# Shaping a nanobody against Pcc1

The target is the transcription factor Pcc1 from Thalassiosirophycidae, and the sequence used may represent a single domain.

Target sequence: MSTKDDGVDRQYKCTIHLALPSAQCAQHLRDVISVDKEISDKVVKTISVVKSDEVVEGEEPSEARVLRIQFEATDAKMLRVSVSTTYDMMNVALKCFAEFGA

Starting nanobody: QVQLVESGGGLVQAGGSLRLSCAASERISFVYTQGWFRQAPGKEREFVAAISRFDGKTDYADSVKGRFTISRDNNKNTISLQMNSLKPEDTAVYYCAASHFYIEGGPEFNYNHWGQGTQVTVSS

This is the structural model for those sequences.
Amino acid sequence: MSTKDDGVDRQYKCTIHLALPSAQCAQHLRDVISVDKEISDKVVKTISVVKSDEVVEGEEPSEARVLRIQFEATDAKMLRVSVSTTYDMMNVALKCFAEFGA
Amino acid sequence: QVQLVESGGGLVQAGGSLRLSCAASERISFVYTQGWFRQAPGKEREFVAAISRFDGKTDYADSVKGRFTISRDNNKNTISLQMNSLKPEDTAVYYCAASHFYIEGGPEFNYNHWGQGTQVTVSS
Repeated sequence: MSTKDDGVDRQYKCTIHLALPSAQCAQHLRDVISVDKEISDKVVKTISVVKSDEVVEGEEPSEARVLRIQFEATDAKMLRVSVSTTYDMMNVALKCFAEFGA
Repeated sequence: QVQLVESGGGLVQAGGSLRLSCAASERISFVYTQGWFRQAPGKEREFVAAISRFDGKTDYADSVKGRFTISRDNNKNTISLQMNSLKPEDTAVYYCAASHFYIEGGPEFNYNHWGQGTQVTVSS
């Protein structure tokens, strides 16, 4: 019951990329955000954990620790609300990660 | 926790150059965007330049395009701002900043980490 391609024109788009300390942090945050589903057909969110293109000395290059959230909405107000709500949730989660295992 | 320390500020004559550096106290591999902001006395802090750690994309304020260049150093814990053709209006405290986020197409967002600033003074 996640994303459905129903032919609705959702021309307003936004993409958030968030770099995290580890793949486990990215998976945990994705799980947290995935619980907050959009009820409206006006906004579609696609959440994935992706790899960094950056080469970092001393780290595994294949580790997927970037959370990518792609938003598509039928109007700018719905986009802004969904993006702002998700952004606020991510900031709360980042503070929790910093306190427990940064 | 990321801590940022700027260096390279100072007094320079108009038309001169300075190179600012920003060092992180620890690895910044989970920081997506790094940048420079500046604040002149009595004015609001303004964006100067930014670079993405994951694709190297750069962005500049119109007032500094063609004169300033942001870059990353070899170990990627340090970014630099090369400032050429300096003008008195470039006089400000320059701050290094870092963000865990990169957002396209959405609202503006704040940077998560800030340095203490380094003074740049450009004399006539």

The site combines a target strand, Lys13 to Ala19, with a helical face bearing Val83, Tyr87, Met90, Asn91 and Leu94. Nearby lie target Val55, Val56, Glu59, Ala64 and Val66. Numbering is sequential along each chain and follows no antibody scheme.

All structures and binding effects here are computed, not measured. Every change is made in the binder, starting from the working design, which is the best one so far.

## 1. Positions 29, 30 and 54

Combining p.Ser29Thr and p.Phe30Ile in CDR1 with p.Phe54Leu in CDR2 gives a large predicted loss. In the starting nanobody, Ser29 hydrogen-bonds to target Glu59 and Arg65, Phe30 rests on target Leu20 and Pro21, and Phe54 meets target Ala19 and Ser52. The variant has no reliable placement, so the damage cannot be traced to one change.

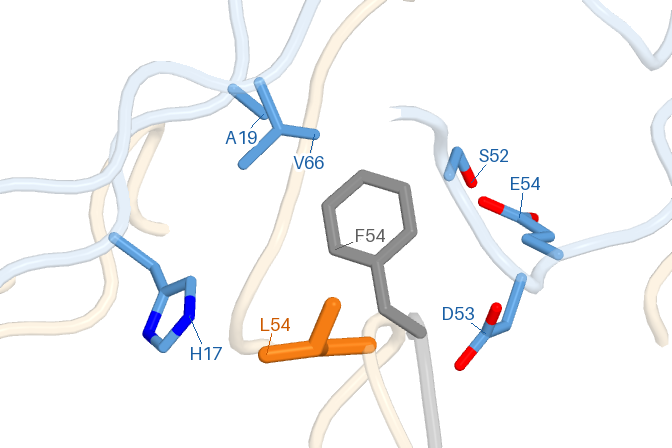
The p.Phe54Leu change, overlaid on the earlier pose near target Ala19 and Ser52, with the old side chain gray, the new one orange and target residues blue. Throughout, dashed lines are the polar contacts of just the one model drawn; a bond that most other predictions lack is treated as absent in the text.

## 2. Positions 30, 54 and 109

With p.Phe30Ile, p.Phe54Ile and the CDR3 change p.Phe109Thr, predicted affinity rises. The binder shifts, and Ile54 settles against target His17 and Val55. Ile30 and Thr109 only graze the target, but binder Tyr32 gains target Val55, and binder Pro107 reaches target Tyr87, formerly the partner of Phe109. Shedding aromatic bulk may let the loops sit better. All three changes enter the working design.

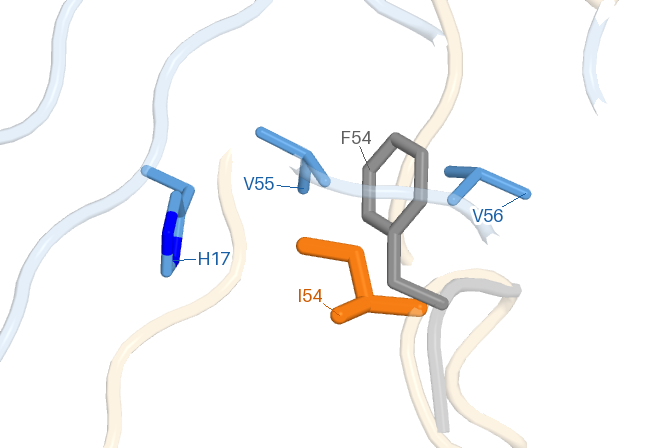
The p.Phe54Ile change beside target His17, Val55 and Val56, with the old binder overlaid on the new pose.

## 3. Positions 53, 103 and 110

Computed binding goes down with p.Arg53His in CDR2 plus p.Ile103Thr and p.Asn110Lys in CDR3. Position 53 loses its salt bridge to target Glu59, while Lys110 forms one with target Asp88. Thr103 hydrogen-bonds to target Tyr87, where isoleucine packed against both that ring and target Ile16. The new polar contacts may not repay the lost hydrophobic packing, and the changes are dropped.

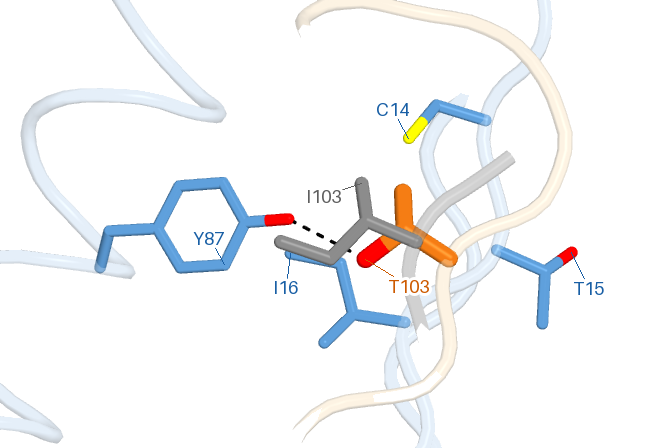
The p.Ile103Thr change near target Ile16 and Tyr87.

## 4. Positions 32 and 53

The pair p.Tyr32Leu in CDR1 and p.Arg53Val in CDR2 brings a large predicted gain. Tyr32 spread across target His17, Ala19, Val55, Val56 and Val66, whereas Leu32 concentrates on the strand, at His17, Leu18 and Ala19. Binder Tyr102 also comes to rest on target His17.

Val53 merely brushes target Val56 and Glu57, so the salt bridge from Arg53 appears dispensable. A closer fit to the strand may explain the result, though neither change is tested alone. Both are kept.

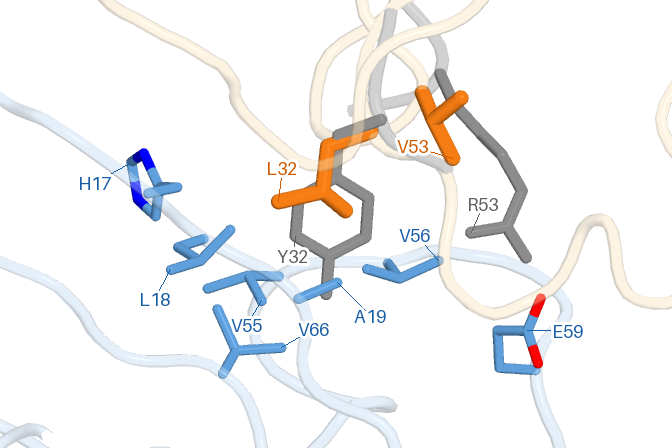
The p.Tyr32Leu and p.Arg53Val changes among target His17, Leu18, Ala19, Val56 and Glu59.

## 5. Positions 109 and 110

In CDR3, p.Thr109Glu with p.Asn110Leu is computed to be strongly unfavorable. Thr109 lay lightly against target Tyr87, while Asn110 engaged that residue and hydrogen-bonded to target Asn91. Leucine's side chain cannot make such a bond, and glutamate brings charge near target Asp88. Either could contribute, but no dependable pose emerges to tell.

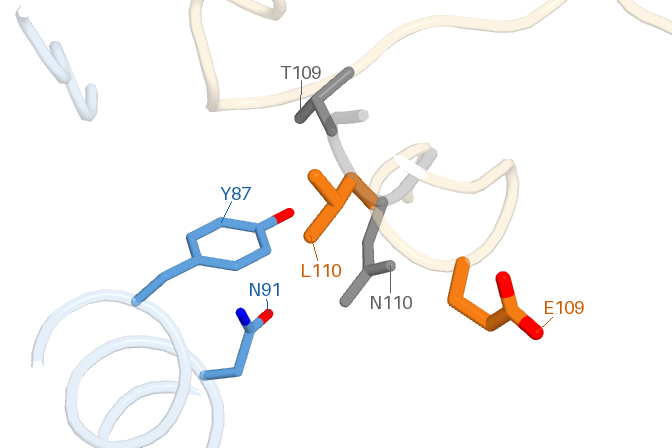
The p.Asn110Leu and p.Thr109Glu changes, overlaid on the earlier pose by target Tyr87 and Asn91.

## 6. Positions 102 and 110

Predicted affinity falls sharply when p.Tyr102Arg accompanies p.Asn110Leu, and the binder's position becomes uncertain. Tyr102 paired with the backbone of target His17 and packed against that residue. Arginine could keep the backbone bond, but swaps a rigid ring for a flexible, charged chain. Leu110, shared with design 5, is also suspect.

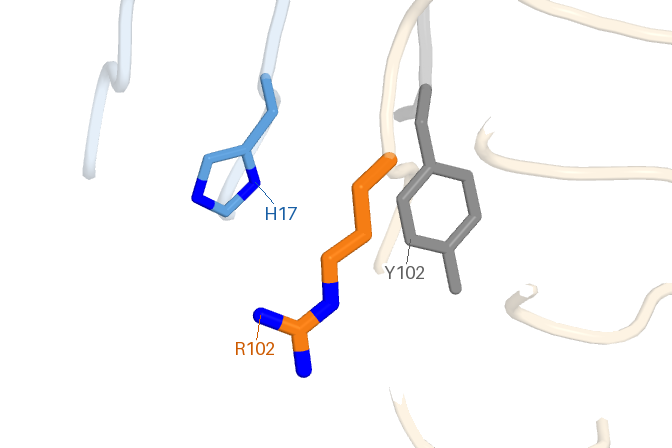
The p.Tyr102Arg change next to target His17.

## 7. Positions 32, 101 and 107

A large predicted loss follows p.Leu32Gln together with the CDR3 changes p.Phe101Asn and p.Pro107Ala. Phe101 sat between strand and helix, touching target Ile16, Leu18, Tyr87, Met90, Asn91 and Leu94. Leu32 covered the strand, and Pro107 lay on target Val83 and Tyr87. No convincing complex forms, plausibly because nonpolar surface is removed in several places at once.

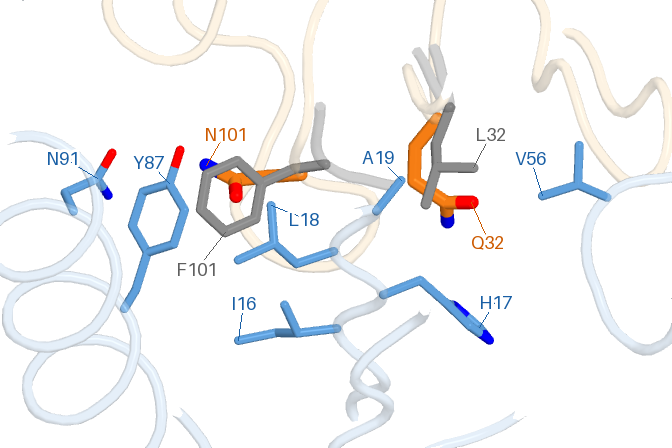
The p.Phe101Asn and p.Leu32Gln changes, overlaid on the earlier pose near target Ile16, Leu18, Ala19 and Tyr87.

## 8. Positions 53, 101 and 109

With p.Val53Ile, p.Phe101Asp and p.Thr109Leu, computed binding goes down steeply and the pose is unresolved. Val53 and Thr109 made only glancing contacts, so suspicion falls on Asp101. Burying a carboxylate among target Ile16, Leu18 and Leu94 would mean stripping away its water with little in return.

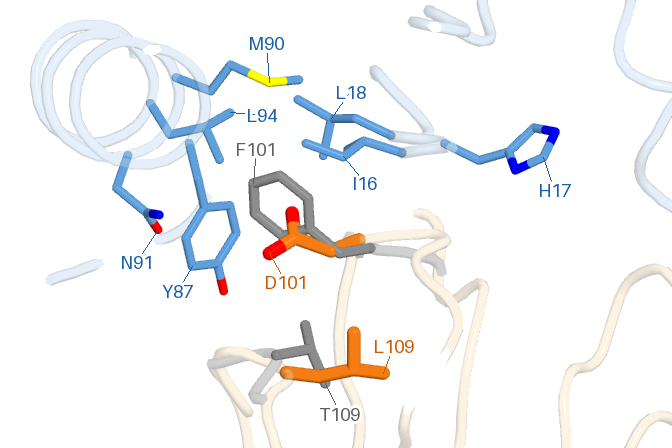
The p.Phe101Asp and p.Thr109Leu changes, overlaid on the earlier pose near target Leu18, Tyr87 and Met90.

## 9. Positions 29 and 100

Together, p.Ser29Gly in CDR1 and p.His100Tyr in CDR3 yield a predicted gain. Tyr100 retains the backbone bond to target Ala19, although histidine's packing against target Phe100 disappears. Gly29 gives up serine's faint contacts, while its neighbor Ile30 now packs against target Ala19, Glu59 and Ala64. Glycine's flexibility may help CDR1 settle, but its share cannot be separated from tyrosine's. Both join the working design.

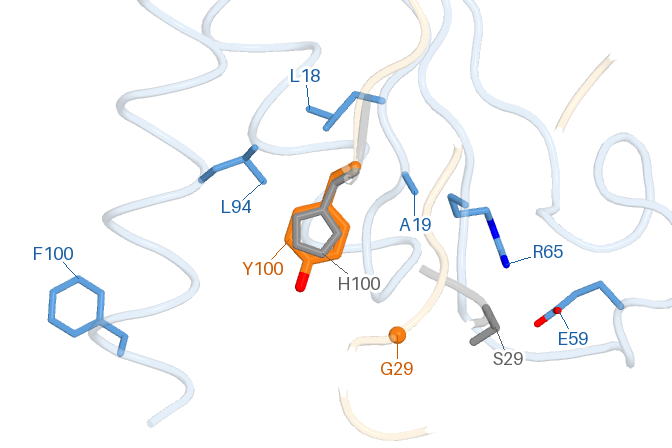
The p.His100Tyr and p.Ser29Gly changes with target Ala19, Glu59, Arg65 and Phe100.

## 10. Positions 101 and 107

Introducing p.Phe101Leu and p.Pro107Asp causes a large predicted loss, with no trustworthy pose. Leucine is hydrophobic but may fill the space between the target's strand and helix less well than a ring. Aspartate removes proline's rigidity and puts charge where the loop met target Val83 and Tyr87. Either could be responsible.

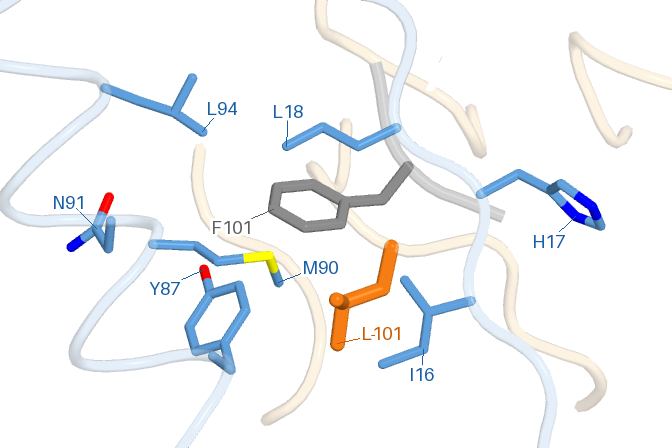
The p.Phe101Leu change among target Ile16, Leu18, Tyr87, Met90 and Leu94.

## 11. Positions 100 and 108

Predicted affinity falls with the CDR3 changes p.Tyr100Met and p.Glu108Asp. Met100 preserves the backbone bond to target Ala19, and Asp108 skims target Tyr87 just as glutamate did. The contacts do not explain this result.

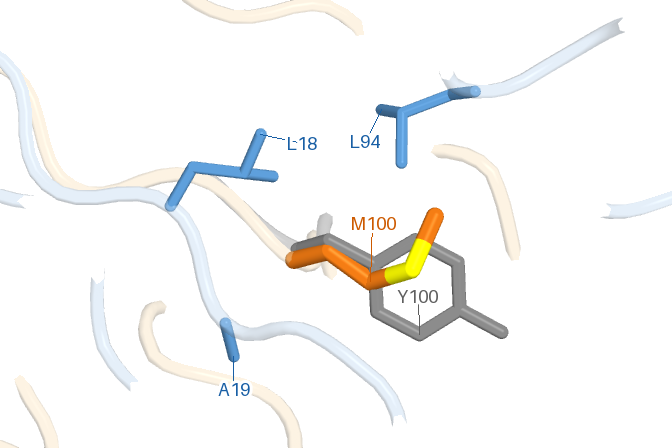
The p.Tyr100Met change near target Leu18, Ala19 and Leu94.

## 12. Positions 30 and 110

The combination of p.Ile30Ser and p.Asn110Phe is computed to be unfavorable. Small, polar Ser30 only brushes target Ala19 and Arg65, losing isoleucine's packing against Ala19, Glu59 and Ala64. Phe110 keeps the backbone hydrogen bond to target Tyr87 but no longer packs there, and binder Tyr102 loses a hydrogen bond to target His17. The interface seems to loosen in several places.

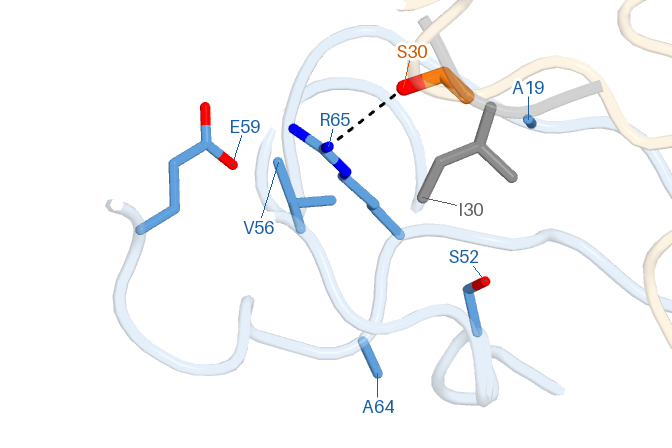
The p.Ile30Ser change near target Ala19, Glu59, Ala64 and Arg65.

## 13. Positions 32 and 109

Computed binding goes down markedly with p.Leu32Tyr and p.Thr109Tyr, and no clear binding mode remains. Rings replace a leucine fitted against the target strand and Val66, and a threonine at the edge of target Tyr87. Crowding is plausible, although the starting nanobody accommodated aromatic residues at both positions, so any such effect must depend on their surroundings.

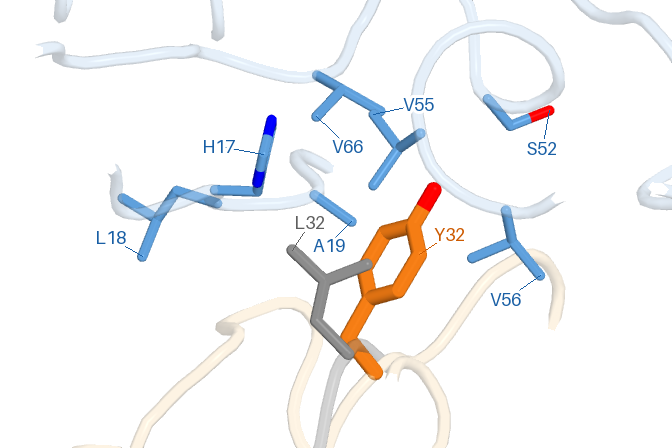
The p.Leu32Tyr change near target His17, Leu18, Ala19 and Val66.

## 14. Positions 105, 106 and 109

Three CDR3 changes, p.Gly105Asp, p.Gly106Ser and p.Thr109Pro, produce a predicted loss. The glycines passed close to target Cys14, but their replacements make no lasting contact, and Pro109 still just grazes target Tyr87. Binder Glu104 gains packing on target Thr15 and His17, and binder Ile54 on target Val55. In CDR1, however, Ile30 loses target Glu59 and Ala64, and Leu32 loses target Val66. A less flexible CDR3 may reseat the binder at CDR1's expense.

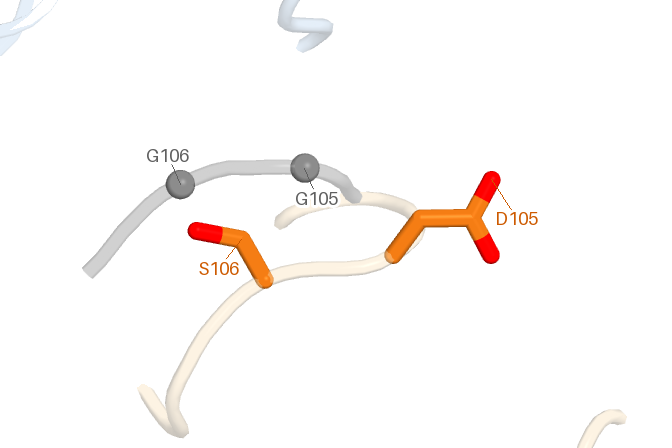
The p.Gly105Asp and p.Gly106Ser changes, with the old binder overlaid on the new pose and no target residue close enough to draw.

## 15. Positions 54, 104 and 110

For p.Ile54Tyr, p.Glu104Phe and p.Asn110His, predicted affinity falls a long way. Ile54 rested on target His17, Glu104 paired with the backbone of target Thr15, and Asn110 lay against target Tyr87. Three new rings may be hard to accommodate, but without a credible pose this remains conjecture.

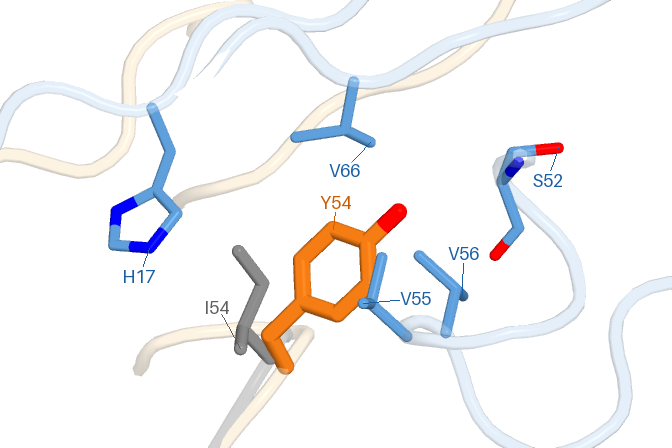
The p.Ile54Tyr change, overlaid on the earlier pose near target His17, Val55 and Val56.

## 16. Positions 101 and 105

Pairing p.Phe101Asn with p.Gly105Met is computed to be highly unfavorable, and the binder finds no definite position. As in design 7, a small amide replaces the ring lodged between the target's strand and helix. Methionine also adds bulk where glycine skirted target Lys13, Cys14 and Leu79, so both changes could matter.

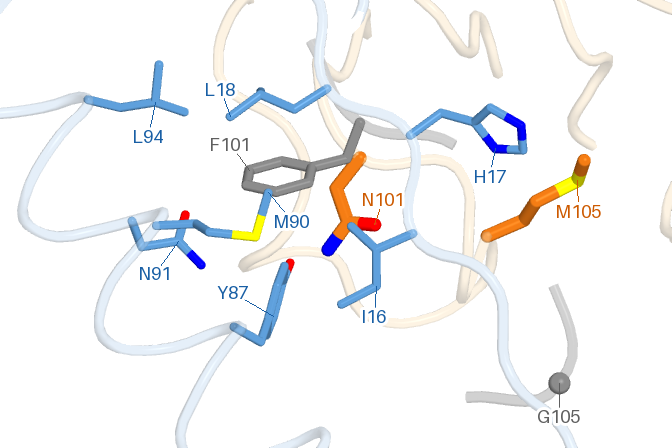
The p.Phe101Asn and p.Gly105Met changes, overlaid on the earlier pose near target Ile16, Leu18 and Tyr87.

## 17. Positions 54, 101 and 109

The changes p.Ile54Glu, p.Phe101Tyr and p.Thr109Phe lead to a large predicted loss. Tyr101 keeps the ring but may push a hydroxyl into mostly nonpolar surroundings. Glu54 replaces a hydrophobic contact with target His17 by a charge, and Phe109 restores bulk near target Tyr87. The pose is too uncertain to distinguish these effects.

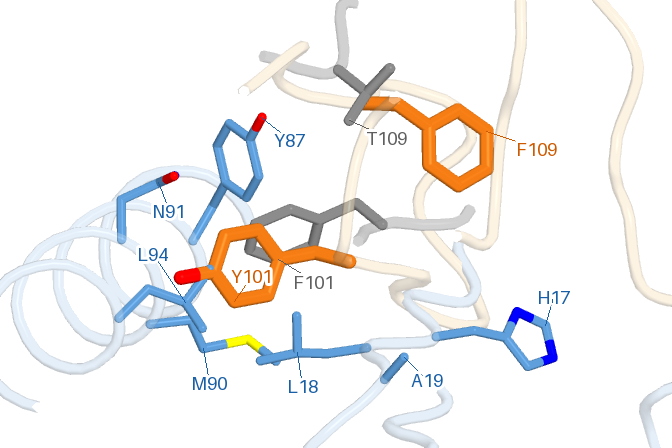
The p.Phe101Tyr and p.Thr109Phe changes, overlaid on the earlier pose near target Leu18, Tyr87, Met90 and Leu94.

## What the predictions favor

Design 9 is the best overall, with a confidently modelled interface and a large predicted gain over the start. It carries p.Ser29Gly, p.Phe30Ile, p.Tyr32Leu, p.Arg53Val, p.Phe54Ile, p.His100Tyr and p.Phe109Thr.

Final nanobody: QVQLVESGGGLVQAGGSLRLSCAASERIGIVLTQGWFRQAPGKEREFVAAISVIDGKTDYADSVKGRFTISRDNNKNTISLQMNSLKPEDTAVYYCAASYFYIEGGPETNYNHWGQGTQVTVSS

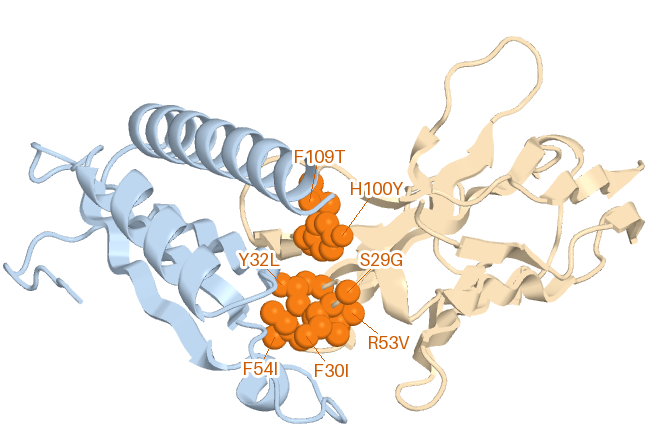
The final complex, with the target pale blue, the binder pale orange and side chains that differ from the start shown as orange spheres.

The predictions favor a CDR3 that runs along the target strand, with binder Tyr100, Tyr102 and Glu104 making backbone bonds to target Ala19, His17 and Thr15. Binder Phe101 fills the largely hydrophobic space between strand and helix. Every design replacing it suffers a large predicted loss, though always alongside other changes. Binder Ile103, Pro107 and Asn110 gather around target Tyr87, the first two offering nonpolar packing and the last a compact polar side chain and a backbone hydrogen bond.

In CDR1 and CDR2, the predictions favor medium-sized aliphatic side chains: Ile30 and Leu32 around target Ala19, Val53 on target Val56, and Ile54 on target His17. Small residues suit binder positions 29, 105, 106 and 109. Because changes were tested in groups, these preferences are inferences. The patterns to avoid are polar or charged replacements at the hydrophobic contacts, added aromatic bulk at positions 32, 54 and 109, and loss of the CDR3 glycines.